Scientist: The target is an AMP-binding enzyme from Actinomycetes, possibly one domain of it, with this sequence: MIIRGGENIYPKEIEDVLVGDPAVLEAAVIGVPDETWGEVVVAYVQPRPGRTVDPTALRELCAHSLTGFKRPTAFFVVEALAKNAVGKIDKVSLRAAHAELSARS
The starting binder is a nanobody, numbered like the target straight along the chain shown: QVQLVESGGGLVQAGGSLRLSCAASRSTSIILLMGWYRQAPGKQRELVADINRGGSTKYADSVKGRFTIARDNAKNTAYLQMNSLKPEDTAVYYCNALAKGRDYIILWGQGTQVTVSS

The predicted pose of the binder on its target:
Amino acid sequence: MIIRGGENIYPKEIEDVLVGDPAVLEAAVIGVPDETWGEVVVAYVQPRPGRTVDPTALRELCAHSLTGFKRPTAFFVVEALAKNAVGKIDKVSLRAAHAELSARS
Amino acid sequence: QVQLVESGGGLVQAGGSLRLSCAASRSTSIILLMGWYRQAPGKQRELVADINRGGSTKYADSVKGRFTIARDNAKNTAYLQMNSLKPEDTAVYYCNALAKGRDYIILWGQGTQVTVSS
């Protein structure tokens, strides 16, 4: 659960929208710290093999399907999404990696 | 689409040196961060070094003082100078970059084998 400006946001709702794009294999939606809102929404998207994901198309899909405060503020196209020991996307590691990426870039 | 072109690598004796290069091919994206990860058989991929556009560097503890990363922003190219190589540096080295157009793309090279013989 992500909390933005006191509003509850559920990553699965957004992830389900993103995987509706036929080029998307998997999506991971995380909350990241924001000075104004507490958290904001960021999406990491893995394309299907041999496919290219267009972040502009994903933004349009989210704009059509989701209320504005739920829409990702940034999209990251990645080669793979790491899994934990149970085989689920490891969002703890992803949030940590995102924080480090932000600090380094 | 941005592509990473890697060069360098090979076989070298312990104590020797190698220089890796990684060039990003696209001019319309800004390359925010460039660097190398390495992966030895049976081990997890680990950061070796990276460098941002401003020249700030980060190194793994195991390579500090031996490896130097540098970047030519005009050519969108990063270089990894690897000195005083040890057998434990043997791995496949992967160039990695964070590119930004409107949104972000995380890119990986195909990898370059580095083998350090005793």
């Amino acid at each position: 659960m992500i909390i933005r400006g006191g509003e509850n946001i559920y990553p699965k709702e957004i992830e389900d929208v993103l995987v509706g794009d036929p080029a998307v294999l998997e999506a991971a939606v995380i909350g990241v710290p924001d000075e104004t809102w507490g958290e904001v929404v960021v999406a990491y998207v893995q394309p299907r093999p041999g496919r290219t994901v267009d972040p502009t198309a994903l933004r349009e899909l989210c704009a059509h399907s989701l209320t504005g405060f739920k829409r990702p503020t940034a999209f990251f196209v990645v080669e793979a999404l790491a899994k934990n020991a149970v085989g689920k996307i490891d969002k703890v590691s992803l949030r940590a990696a995102h924080a480090e990426l932000s600090a380094r870039s | 689409q941005v592509q990473l072109v890697e060069s360098g690598g090979g076989l070298v004796q312990a104590g020797g040196s190698l220089r890796l290069s990684c060039a990003a091919s696209r001019s319309t994206s800004i390359i925010l961060l460039m660097g190398w990860y390495r992966q030895a058989p049976g081990k997890q991929r680990e950061l070796v070094a990276d460098i941002n556009r401003g020249g700030s560097t980060k190194y793994a503890d195991s390579v500090k003082g031996r490896f130097t990363i540098a970047r030519d922003n005009a050519k969108n190219t990063a270089y990894l100078q690897m000195n005083s190589l040890k057998p434990e540096d043997t791995a496949v080295y992967y160039c990695n970059a964070l590119a930004k157009g409107r949104d972000y793309i995380i890119l990986w090279g195909q990898g370059t084998q580095v083998t350090v013989s005793s």
Structures and outcomes alike are computed, taken from how a model scores the interface, and nothing has been measured. What do I31V and L33I do together in CDR1?

Colleague: Predicted binding is much weaker than for the current lead, the starting design. There, L33 rests against the target's R104, while I31 has no steady contact. The variant gets no dependable placement, so its contacts can't be read. Both swaps only trade one greasy side chain for another, and the contacts don't explain so large a drop.

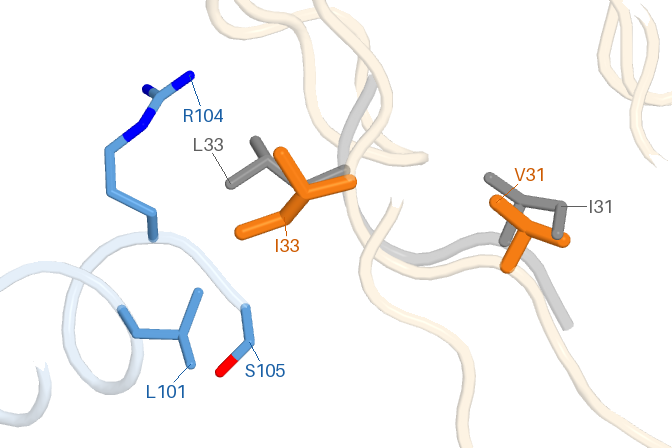
The binder's L33I and I31V, old side chains gray and new ones orange, near target residues L101, R104 and S105 in blue. In every panel, a dashed line is a polar contact in that particular model; the text goes by what most predictions agree on, which may be fewer bonds.

Scientist: And L33I with G54K, which puts a lysine in CDR2?

Colleague: This one scores below the current lead, though not drastically. I33 still sits against the target's R104, and position 54 touches nothing before or after. What disappears is the contact between the binder's L32 and the target's S105. That loss may contribute, but neither swap can be blamed alone.

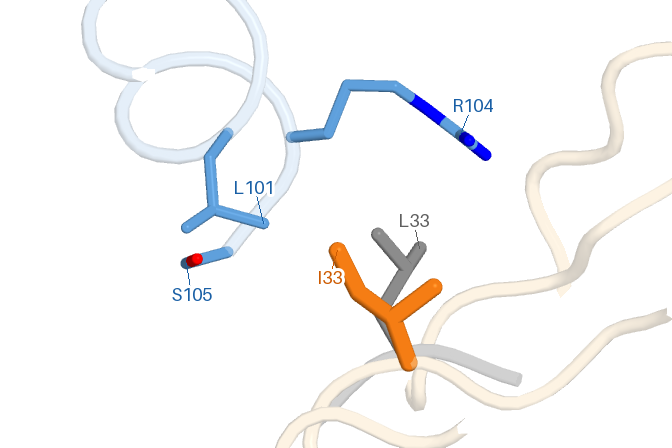
The binder's L33I beside target residues L101, R104 and S105.

Scientist: Now CDR3: L98N plus R102W?

Colleague: Predicted to be strongly deleterious. In the current lead, L98 lies against the target's F76 and L101, and R102 sits near R59, positive beside positive. The variant has no reliable pose. A polar asparagine probably suits that greasy patch poorly, and removing the like charge at 102 doesn't rescue the pair.

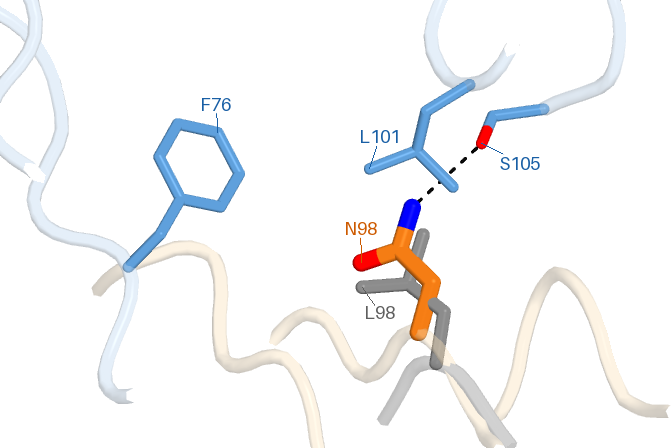
The binder's L98N near target residues F76, L101 and S105.

Scientist: What about I31V and L33I again, this time with I105F in CDR3?

Colleague: It ranks far lower than the current lead. I105 starts out against the target's V77, and L33 against R104. The model again finds no placement to trust, so whether F105 would make useful contacts stays open. The contacts give no reason for the fall.

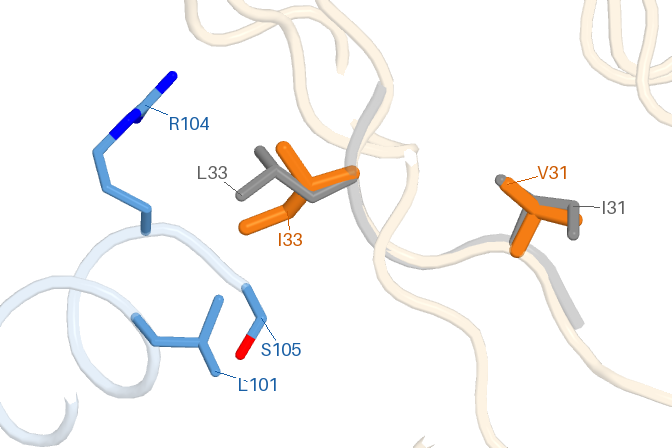
The binder's L33I and I31V, with the variant laid onto the earlier design's pose, near target residues L101, R104 and S105.

Scientist: Then L33I with T28D, at the start of CDR1?

Colleague: Predicted binding is weaker, by a plain margin. Residue 28 has no steady contact as threonine or as aspartate, and I33 keeps L33's place against the target's R104. With the listed contacts unchanged, the cause isn't visible.

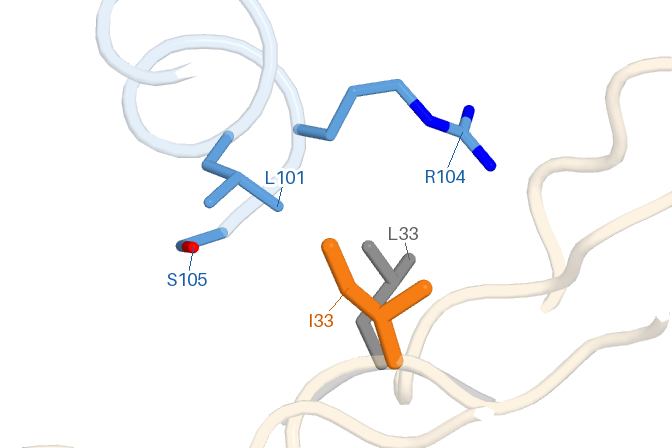
The binder's L33I near target residues L101, R104 and S105.

Scientist: L98V and Y104P, both in CDR3?

Colleague: Much worse than the current lead. Y104 normally lies on the target's A74 and F76 while its backbone bonds to the backbones of F75 and V77; L98 covers F76 and L101. No trustworthy pose remains. Proline lacks both the aromatic ring and a backbone N–H, which likely hurts here, though L98V may share the blame.

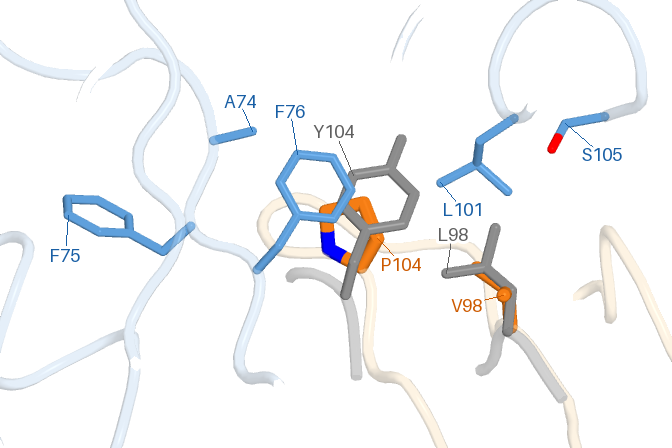
The binder's Y104P and L98V near target residues A74, F75, F76, L101 and S105.

Scientist: Y104A, then, alongside S56T in CDR2?

Colleague: Again the predicted effect is strongly deleterious. S56 had bonded to the target's R104 through both backbone and side chain, and Y104 had covered A74 and F76. The pose is no longer dependable. Alanine is far smaller than tyrosine and has no ring, so lost coverage is a fair guess, with S56T's share unknown.

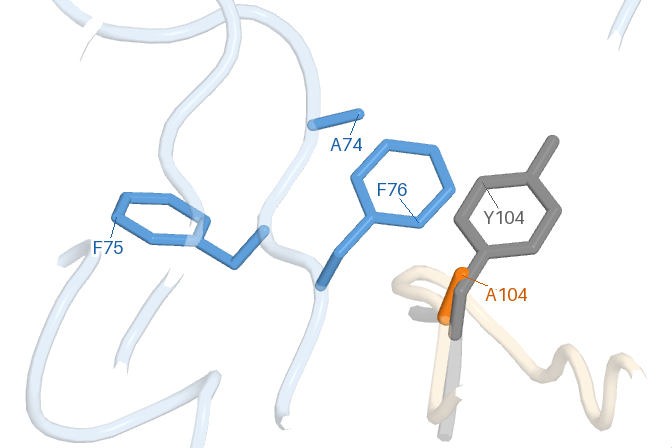
The binder's Y104A near target residues A74, F75 and F76.

Scientist: How about L33I, A99L and I105F together?

Colleague: This variant ranks higher than the current lead, so all three swaps are carried forward. F105 reaches the target's P55 as well as V77, and I33 touches S105 as well as R104. W108 gains a backbone H-bond to E79, while residue 99 still contacts nothing. The larger, aromatic F105 may account for the extra greasy contact, but the gain belongs to the trio.

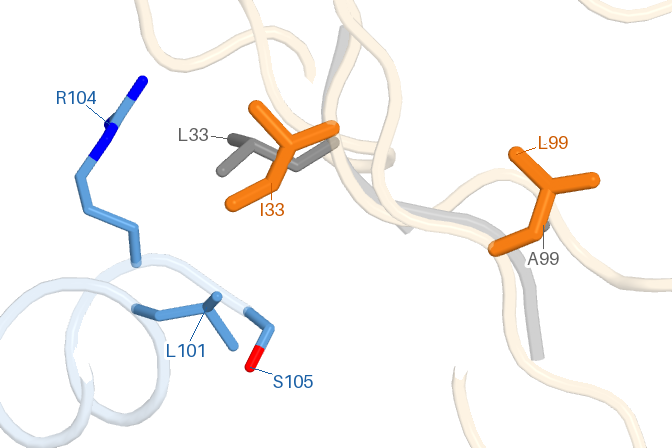
The binder's L33I and A99L near target residues L101, R104 and S105.

Scientist: On that new lead, S56Y with L98W?

Colleague: It scores far below. W98 still covers the target's F76 and L101, and Y56 keeps the backbone H-bond to R104 but not the side-chain one. Elsewhere, I33 loses R104 and S105, and W108 loses its bond to E79. Two much bulkier side chains may disturb their surroundings, even where local contacts survive.

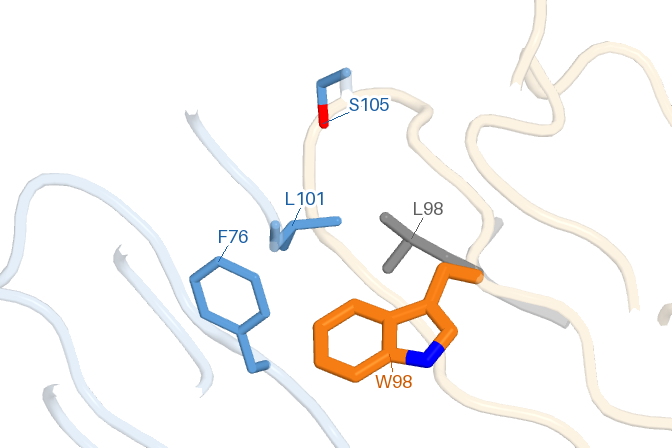
The binder's L98W near target residues F76, L101 and S105.

Scientist: L32M, N52L and S56Y?

Colleague: Predicted binding is much weaker. In the current lead, L32 rests on the target's S105, N52's side chain H-bonds to R104's backbone, and S56 also bonds to R104. None of this can be read in the variant, whose pose is unreliable. Leucine can't replace asparagine's side-chain H-bond, a plausible part of the loss.

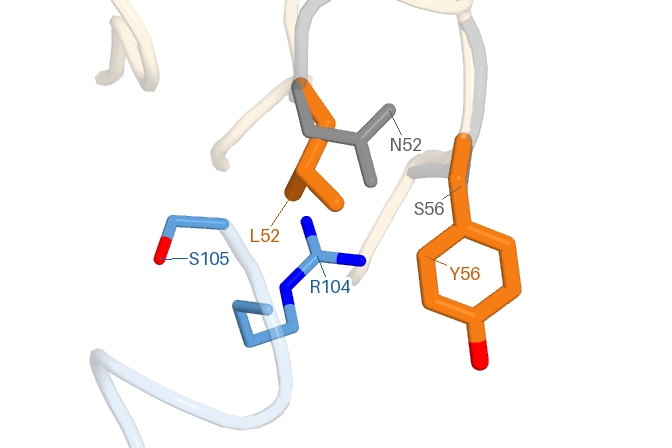
The binder's N52L and S56Y, with the variant laid onto the earlier design's pose, near target residues R104 and S105.

Scientist: D50E and I51K in CDR2, with D103L in CDR3?

Colleague: Strongly deleterious, by prediction, and the binder settles in a different pose. D103 had paired with the target's R59, bonded to F75's backbone and lain against P55 and F75; L103 touches only F76. E50 leaves R104 for R59, close to the like-charged E60, and K51 gives up I51's faint contact with R104. Leucine's lack of charge probably matters, but three swaps moved together.

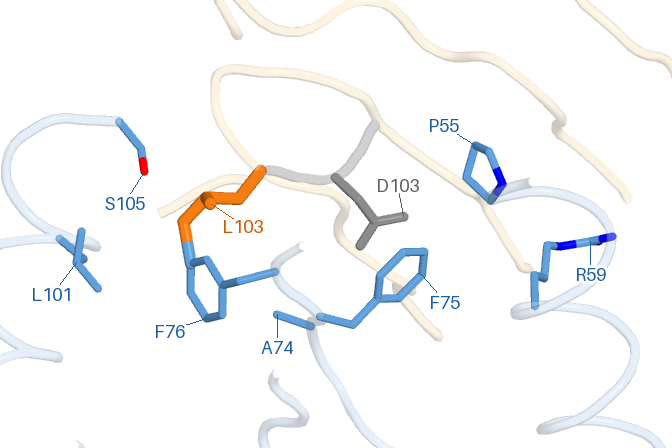
The binder's D103L near target residues P55, R59, A74, F75, F76, L101 and S105.

Scientist: S29F and I31V, both in CDR1?

Colleague: Predicted to be beneficial, by a plain margin, so both swaps stay in the lead. Neither position has a steady target contact before or after, so the interface doesn't explain the gain. I31V sat in two losing variants earlier, so its effect seems to depend on its partners.

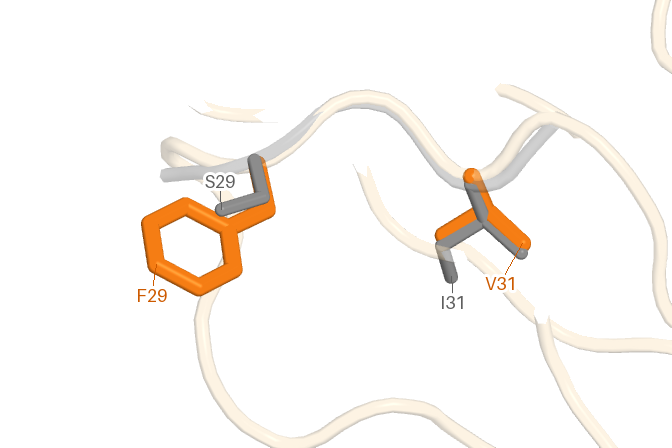
The binder's S29F and I31V, with no target residue close enough to be drawn.

Scientist: N52E with Y104I?

Colleague: It ranks much worse than the current lead. N52 had bonded to the backbone of the target's R104, and Y104 had covered A74 and F76 while pairing with F75 and V77 through its backbone. No firm pose replaces that. Isoleucine is greasy but not aromatic, which may be too little at 104; N52E's part can't be separated.

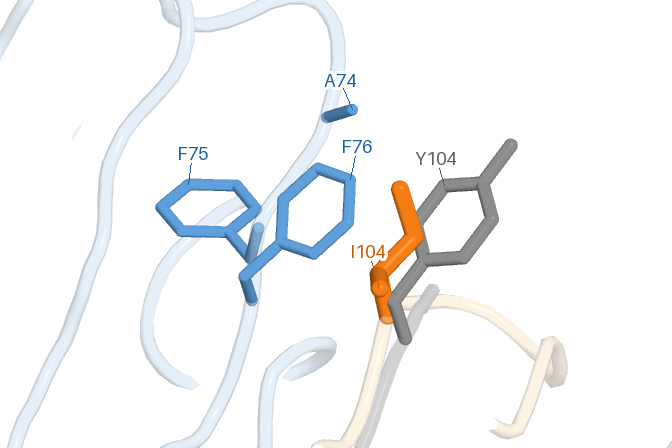
The binder's Y104I, with the variant laid onto the earlier design's pose, near target residues A74, F75 and F76.

Scientist: S56R, D103E and Y104F?

Colleague: Far below the current lead, even though E103 keeps the negative charge and F104 the ring. The old contacts were S56 to the target's R104, D103 to R59, P55 and F75, and Y104 to the strand from A74 to V77. The variant's pose can't be trusted. Arginine at 56 would bring a positive charge towards R104, one possible cause among three swaps.

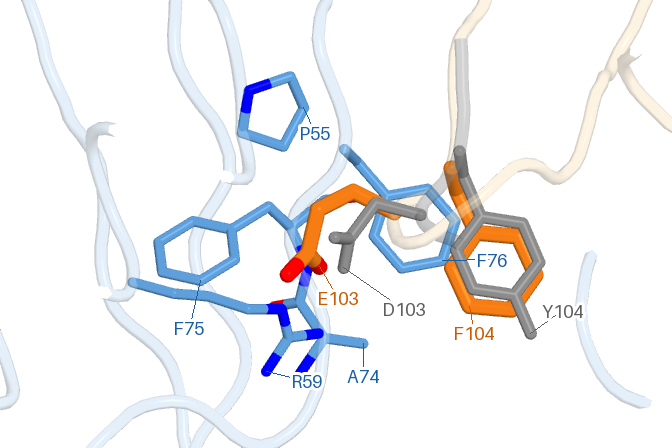
The binder's Y104F and D103E, with the variant laid onto the earlier design's pose, near target residues P55, R59, A74, F75 and F76.

Scientist: L32F and Y104W, two larger aromatics?

Colleague: Predicted binding drops sharply. Yet F32 still meets the target's S105, and W104 keeps its backbone bonds to F75 and V77 and its contact with F76, losing only A74. R102 even gains an H-bond to T56, and I106 reaches F76. Tryptophan's extra size may fit badly, but the contacts alone don't account for the drop.

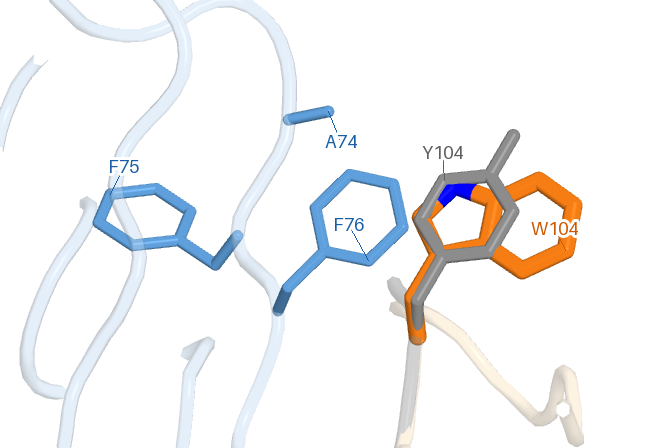
The binder's Y104W near target residues A74, F75 and F76.

Scientist: I33R, I51V and D103N?

Colleague: Strongly deleterious in the predictions. I33 had rested on the target's R104 and S105, I51 had only grazed R104, and D103 had held R59 by a salt bridge. The model offers no solid pose. Charge is the likely trouble: arginine approaches R104 with a like charge, and asparagine is neutral where D103 met R59.

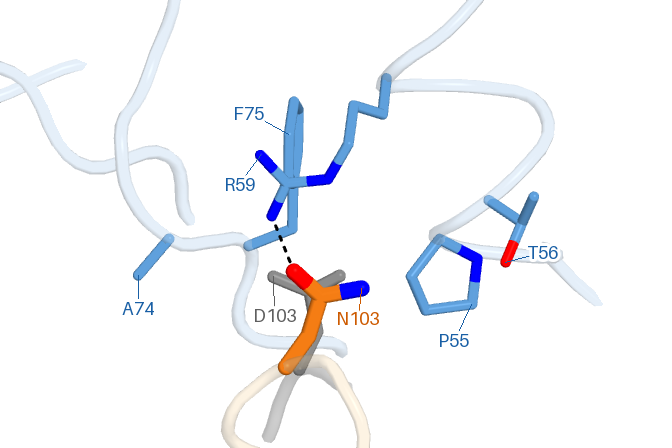
The binder's D103N near target residues P55, T56, R59, A74 and F75.

Scientist: T28D again, now with G101S in CDR3?

Colleague: This scores above the current lead, so D28 and S101 are kept. Neither residue touches the target, before or after. K58 gains contact with the target's R104, while I33 loses S105, a mixed exchange that explains little. T28D lost earlier beside L33I on the starting design, so background or partner seems to matter.

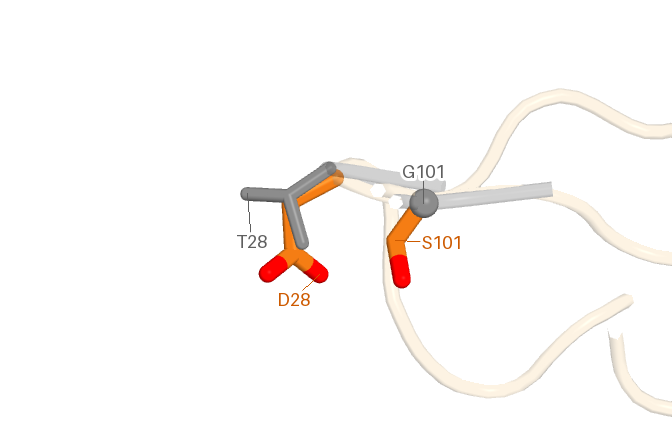
The binder's T28D and G101S, with no target residue close enough to be drawn.

Scientist: Reverting D28T, with R102W and F105L?

Colleague: It ranks far lower. L105 keeps the target's V77 but loses P55, W102 only grazes R59, where R102 had lain against it despite the like charge, and W108 drops its bond to E79. I33 regains S105, which evidently doesn't compensate. Leucine is smaller than phenylalanine and not aromatic, a likely part of the loss.

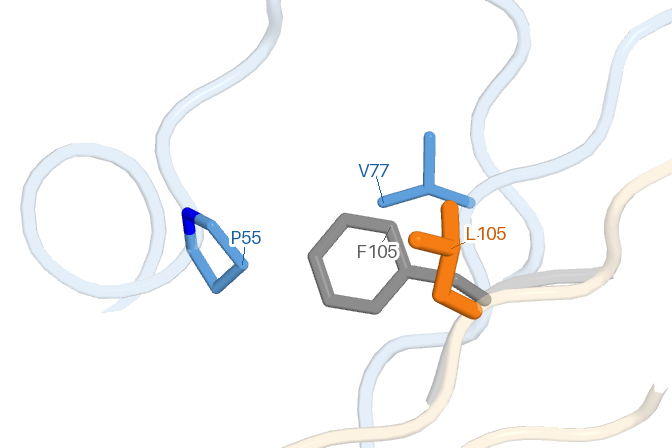
The binder's F105L near target residues P55 and V77.

Scientist: And S56Q with F105M?

Colleague: Much weaker predicted binding. M105 only brushes the target's V77 and no longer reaches P55. Q56 bonds to R104 through its backbone, where S56 had used its side chain. Methionine is greasy but has no ring, which may be why it covers less.

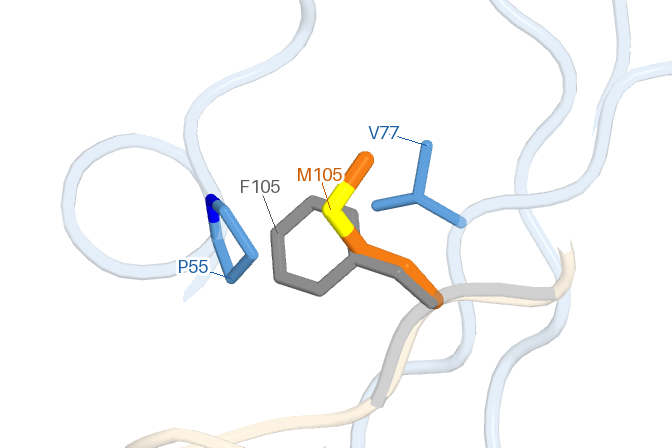
The binder's F105M near target residues P55 and V77.

Scientist: So which design leads overall, and what does this target want from a binder?

Colleague: The best is the lead that gained T28D and G101S. It also carries S29F, I31V, L33I, A99L and I105F, and ranks far above the starting design: QVQLVESGGGLVQAGGSLRLSCAASRSDFIVLIMGWYRQAPGKQRELVADINRGGSTKYADSVKGRFTIARDNAKNTAYLQMNSLKPEDTAVYYCNALLKSRDYFILWGQGTQVTVSS

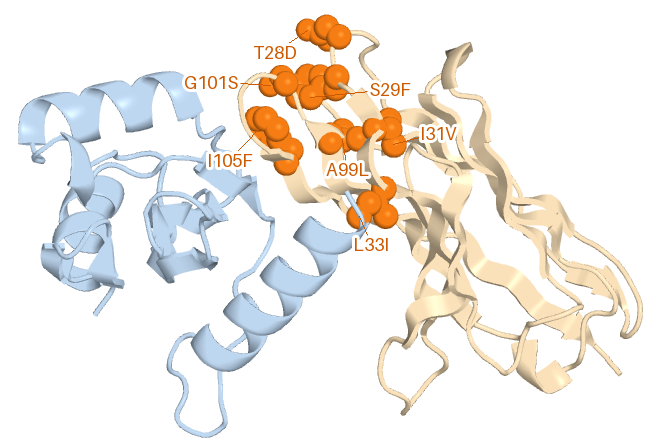
The whole final complex, target pale blue and binder pale orange, with side chains that differ from the start as orange spheres.

The predictions favor a CDR3 that lies along the target's greasy strand, A74 to V78. They favor tyrosine at 104: P, A, I, F and W all sat in variants that fell far behind. Aspartate at 103 faces R59, and E, N and L there fared no better. Leucine at 98 suits F76 and L101, with N, V and W all in losing variants. At 105, phenylalanine looks best, reaching P55 and V77.

CDR2 handles the target's charged end. D50 and K58 pair with R104 and E100, while N52 and S56 H-bond to R104; no replacement tried at 50, 52 or 56 helped, and K58 was never changed. In CDR1, L32 meets S105, and isoleucine works at 33 in the winning background.

Avoid adding positive charge at 33 or 56, near R104, and be wary of tryptophan at 102. Positions 28, 29, 31, 99 and 101 touch nothing, yet swaps there came with gains, so they merit testing in combination. Nearly all these lessons come from swaps made together, so each position's own share remains uncertain.